An arginine at the end of a short helix, just past a run of prolines, stood out at this site: the starting binder met its charge, packed against it and hydrogen-bonded to its backbone. The target was the energy transducer TonB from an unclassified Rhodoferax, and the binder was a helical minibinder of 81 residues. Nothing here was measured, as every structure was predicted and every binding outcome inferred from those predictions.

Target sequence: MSAKGTTLPSSQADYLSNPPPPYPPLSLRLNEQGKVVVRVLIGKDGLALDGNIAQSSGFDRLDRAALKAVMAWRYVPGTVDGQARDMWFDVPVHFKPPR

Starting binder: NPDAPLSPEENDLLDELMSASVDRRAAEILAENGLPPPEEVPGGFLQRLRFRVYEYFERYPEGWFERHAAEARRIAAARAQ

Here is the predicted structure of the unmutated complex.
């Protein structure tokens, strides 16, 4: 249950169709992988207004790929007392080569 | 010097060129199999298809990486002029 009167943004509603960032081929070749956390300002209209890397994967190319993807995604905006509000939200992105 | 390590700009170009080749081939495979275009397939499916294309290019067309690296150097050199 969310905090009373406040709901957080979401990137995961089925209708959003947010594709994961494409794995950079050079990162695949160099065996770079890991988790990036992108801190994103989600606007009341569900668009990313600003963003930065909150937690680096340790590899700049992965961090940049995550940021680019997350900034292009669509979101369910956060609300306060049922009203959409601009709200910061942390979005984890994992780069792990598929088996 | 063609034997020198790639610069950061050349590496970014290389990654972009390889990504474009992988994306182009993935779209061809979808079309050849009567499947929707990349923007209409599930993202997880597209990512796995892209990975299979990448694996194929790394193994079968010998020199695929090297050809993209050479092109990245050429583009970077042209921009410096």

Each mutant was compared with the parent, the best design up to that point. All mutations were in the binder.

D12→E + D15→N, in helix 1, was predicted to diminish binding sharply. D12 had formed salt bridges with target R61 and R64, while D15 had lain against target P24, L26 and R61 and hydrogen-bonded to the L26 backbone. The mutant could not be placed reliably. Both changes looked conservative, but acid length or charge may have mattered beside those arginines.

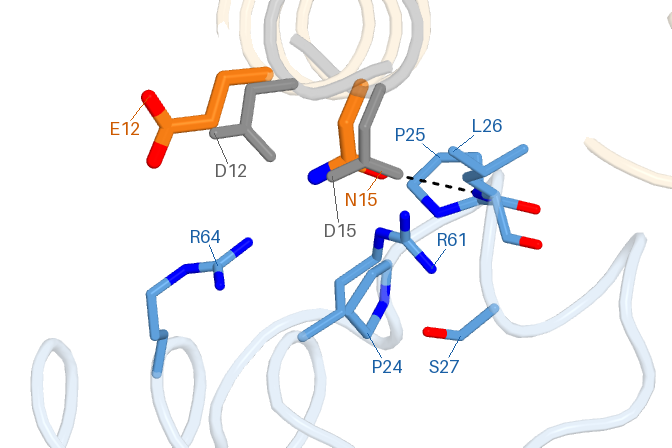
D12→E + D15→N near target P24, L26, R61 and R64, with old side chains gray, new ones orange and target residues blue. Only one of the repeated predictions is pictured each time, with dashes for its possible hydrogen bonds; the text goes by what most predictions agree on, which may be fewer bonds.

Q47→W, in helix 2, was predicted to boost binding, and this mutant became the parent. Glutamine had rested on target P20 and hydrogen-bonded to the P21 backbone. Tryptophan kept both interactions and also reached target Y23 and P98. Its broad ring probably suited the flat proline and tyrosine surfaces while still offering a hydrogen-bond donor.

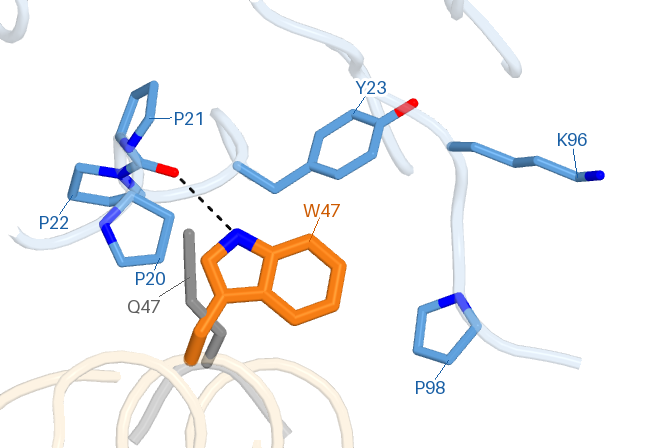
Q47→W among target P20, P21, Y23 and P98.

With E58→M, predicted binding was essentially unchanged, and the parent stayed. A salt bridge from helix 2 to target R29 gave way to packing against the same arginine, suggesting that nonpolar contact along its long side chain could stand in for the charge pair.

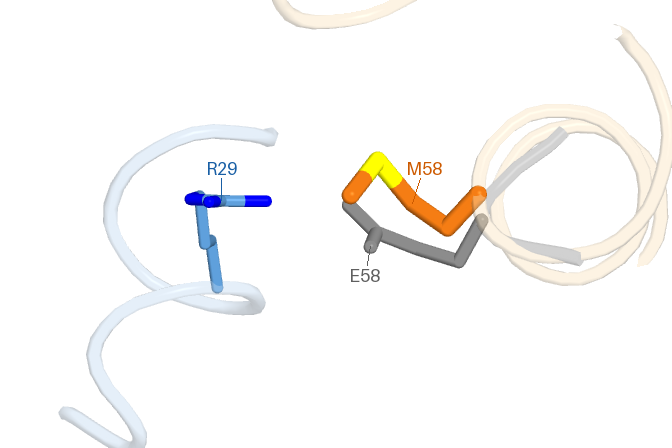
E58→M beside target R29.

L14→E + Y54→F was predicted to diminish binding greatly. In helix 1, L14 had only grazed target L26, and glutamate found no lasting partner. In helix 2, phenylalanine still packed against target P25 and L28 but lost tyrosine's packing and backbone hydrogen bond with R29. The salt bridge from binder E58 to that arginine also disappeared. The missing hydroxyl was a plausible cause, though its effect was not separated from that of L14→E.

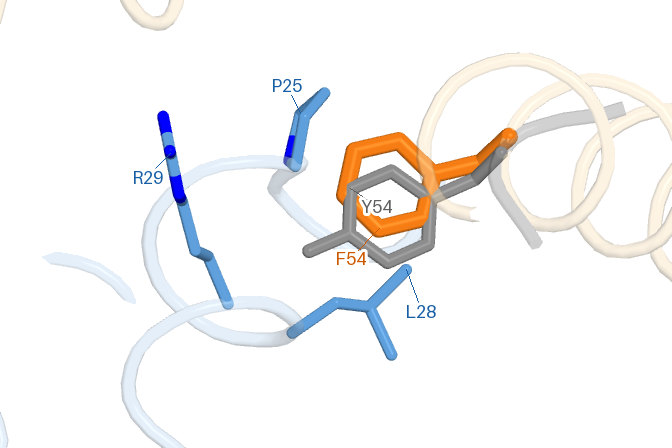
Y54→F with target P25, L28 and R29.

The helix 2 pair R50→L + R52→Y was predicted to diminish binding severely. R50 had brushed target P22, R52 had made no stable contact, and the mutant had no dependable bound arrangement. Such sparse contacts did not explain the loss.

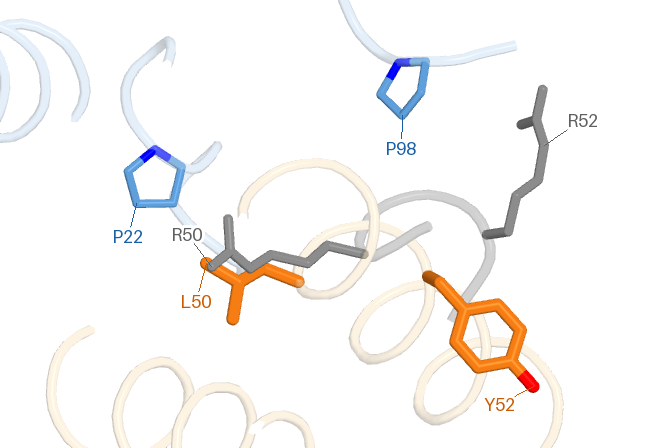
R50→L + R52→Y near target P22 and P98.

E66→Q, in helix 3, left predicted binding about level and was not kept. Both side chains only skimmed target R29, so the charge at this edge of the interface appeared to contribute little.

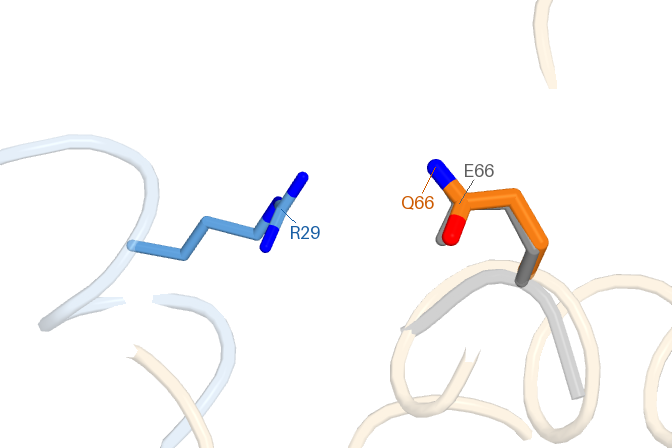
E66→Q near target R29.

W47→V was predicted to diminish binding by a wide margin. Valine retained contact with target P20 but gave up Y23, P98 and the hydrogen bond to the P21 backbone. New packing of binder R50 against target P22 did not compensate. A short, branched side chain with no donor seemed unable to span the two target loops as tryptophan had.

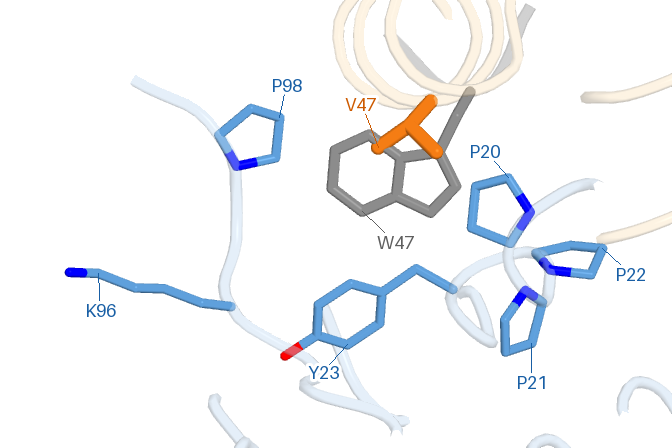
W47→V among target P20, P21, Y23 and P98.

Together, M18→Q + R48→E were predicted to diminish binding steeply. M18, in helix 1, had covered target P25 and L26, whereas R48, in helix 2, had scarcely reached target P98. No trustworthy complex emerged. Putting a polar amide on that nonpolar patch may have been costly, but either mutation could have been responsible.

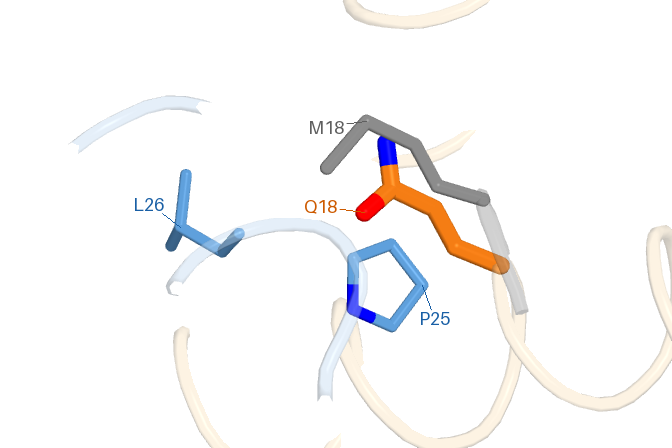
M18→Q beside target P25 and L26.

F51→Y, in helix 2, was predicted to boost binding and was carried forward. Phenylalanine had contacted target L28, P97 and P98. Tyrosine kept L28 and P98, while binder M18 lost its contact with target L26. The ring still suited this leucine and proline surface, but no new hydrogen bond appeared, and the contacts left the gain unexplained.

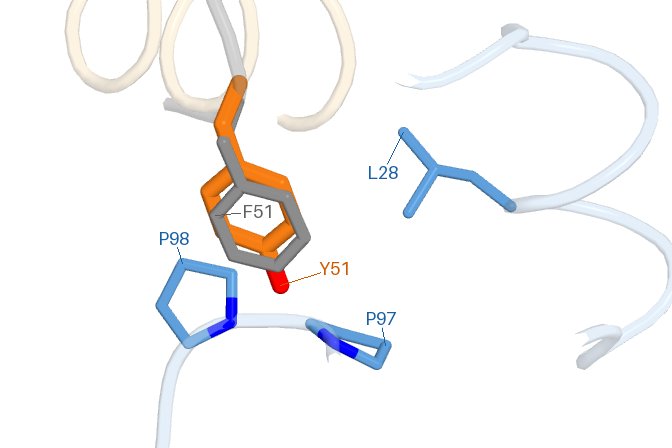
F51→Y with target L28, P97 and P98.

M18→R + E55→N was predicted to diminish binding heavily. M18 had sat against target P25, and E55, in helix 2, had lacked a regular partner on the target. The mutant's position on the target was uncertain. Arginine would have brought positive charge to a nonpolar spot on an already basic surface. Both polar replacements of M18 thus fared poorly, although neither was tested alone.

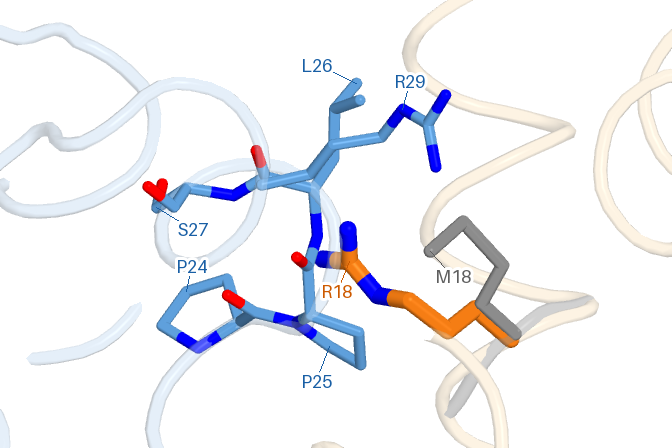
M18→R, laid onto the parent's pose, near target P24, P25, L26 and R29.

R48→Y + R52→E was predicted to boost binding, making this mutant the new parent. Neither arginine had held a steady target contact in the previous parent. Now Y48 lay against target P98, E52 formed a salt bridge with target R99, and binder Y51 also reached R99. An aromatic ring and an acid plausibly matched the target's proline-arginine end better than two positive side chains, but the credit belonged to the pair.

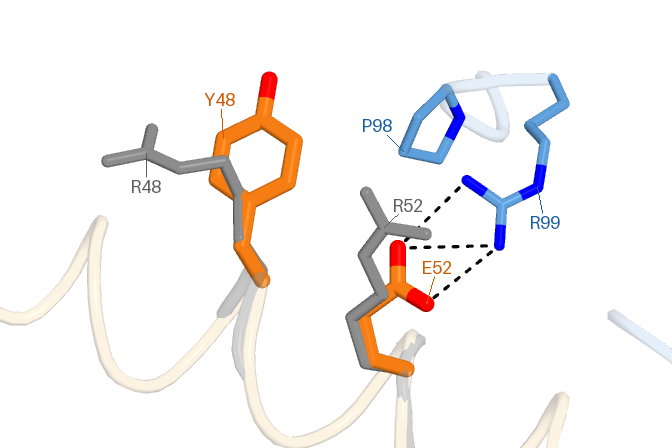
R48→Y + R52→E beside target P98 and R99.

E52→G + Y54→R was predicted to diminish binding drastically. E52 had paired with target R99, and Y54 had engaged target P25, L28 and R29, including the R29 backbone. Modelling gave no convincing placement for the mutant. Glycine removed the acid and may have loosened helix 2, while arginine would have set a like charge beside target R29.

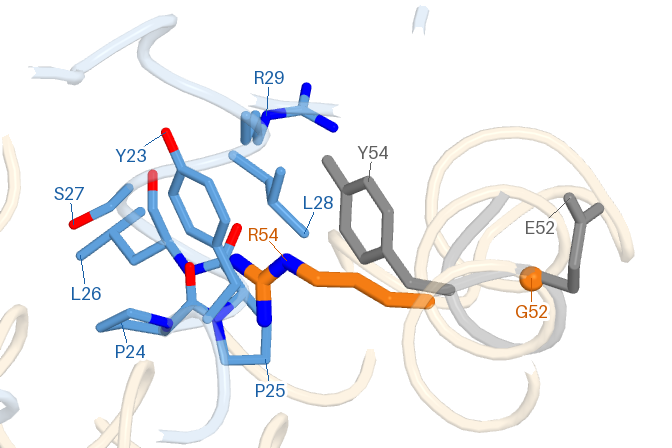
E52→G + Y54→R, laid onto the parent's pose, with target P25, L28 and R29.

N11→L made little difference to predicted binding, so the parent was retained. Both side chains leaned on target L26 from helix 1, and making this contact more hydrophobic brought no evident advantage.

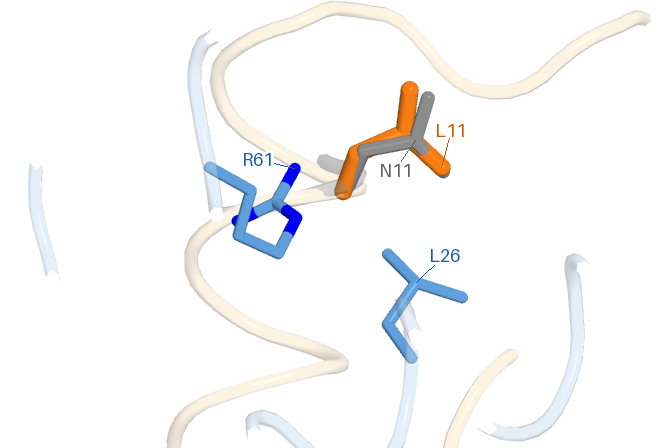
N11→L near target L26 and R61.

G44→E + F65→W was predicted to diminish binding. Position 44, in helix 2, stayed at the fringe of target P20. In helix 3, tryptophan kept phenylalanine's contact with target R29 and added L26, while binder Y51 lost its packing against target R99. This mutant alone could not show which mutation was at fault.

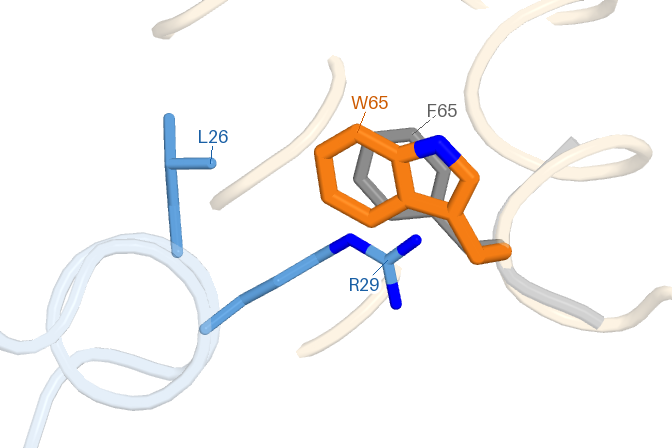
F65→W in the double mutant, with target L26 and R29.

On its own, F65→W was also predicted to diminish binding. Tryptophan again added target L26 to the existing R29 contact, this time with no loss elsewhere, so G44→E was not needed for a decline. The larger ring may have fitted less comfortably, though the contacts did not show why.

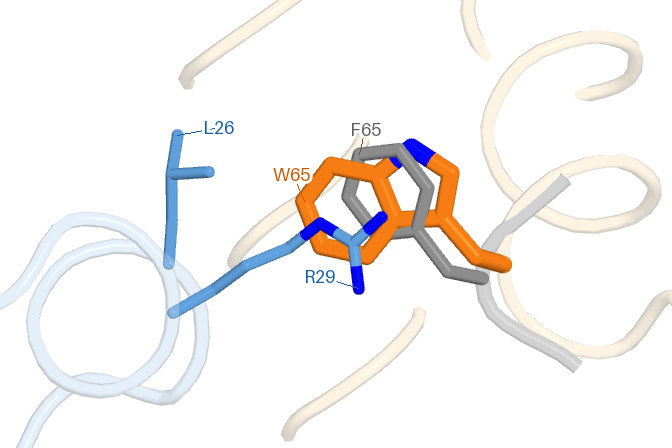
F65→W alone, with target L26 and R29.

Predicted binding held roughly steady with I29→V, which was not adopted. Neither side chain at this helix 1 position made a persistent target contact. Binder Y51 lost its packing against target R99, suggesting that this particular contact mattered little.

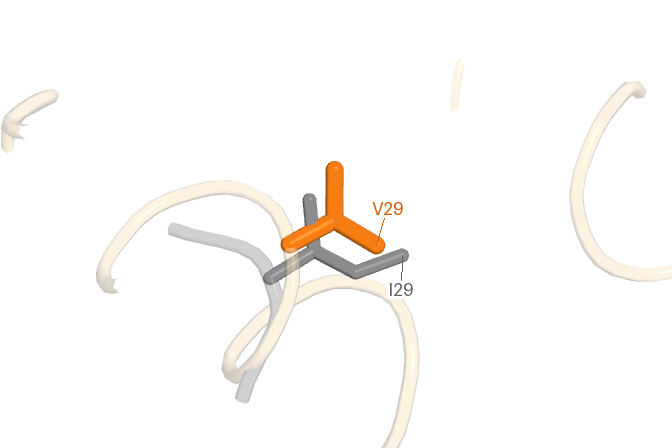
I29→V in the binder, with no target residue close enough to be drawn.

The best design overall carried Q47→W + R48→Y + F51→Y + R52→E. Together these mutations were predicted to boost binding greatly over the start, and the interface was modelled with confidence.

Final binder: NPDAPLSPEENDLLDELMSASVDRRAAEILAENGLPPPEEVPGGFLWYLRYEVYEYFERYPEGWFERHAAEARRIAAARAQ

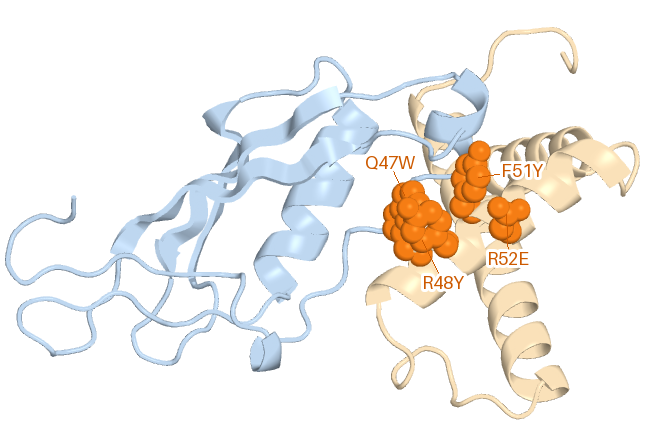
The final complex, with the target pale blue, the binder pale orange and side chains that differ from the start as orange spheres.

The predictions favored a binder that laid aromatic rings on the target's prolines and set acids beside its arginines. In helix 2, that meant tryptophan at 47 to span target P20, Y23 and P98 and bond to the P21 backbone, and tyrosine at 51 over target L28 and P98. Y48 and E52 were favored as a pair, facing target P98 and R99. Evidence from double mutants also supported keeping Y54 with its hydroxyl for the target R29 backbone, a nonpolar M18 on target P25, and the short acids D12 and D15 near target R61 and R64. At binder position 65, phenylalanine was preferred to tryptophan, while positions 11, 29, 58 and 66 tolerated the replacements tried without gain. The predictions argued against a small side chain at 47 and, less directly, against polar residues at 18, positive charge at 54, and changing R50 and R52 together to leucine and tyrosine.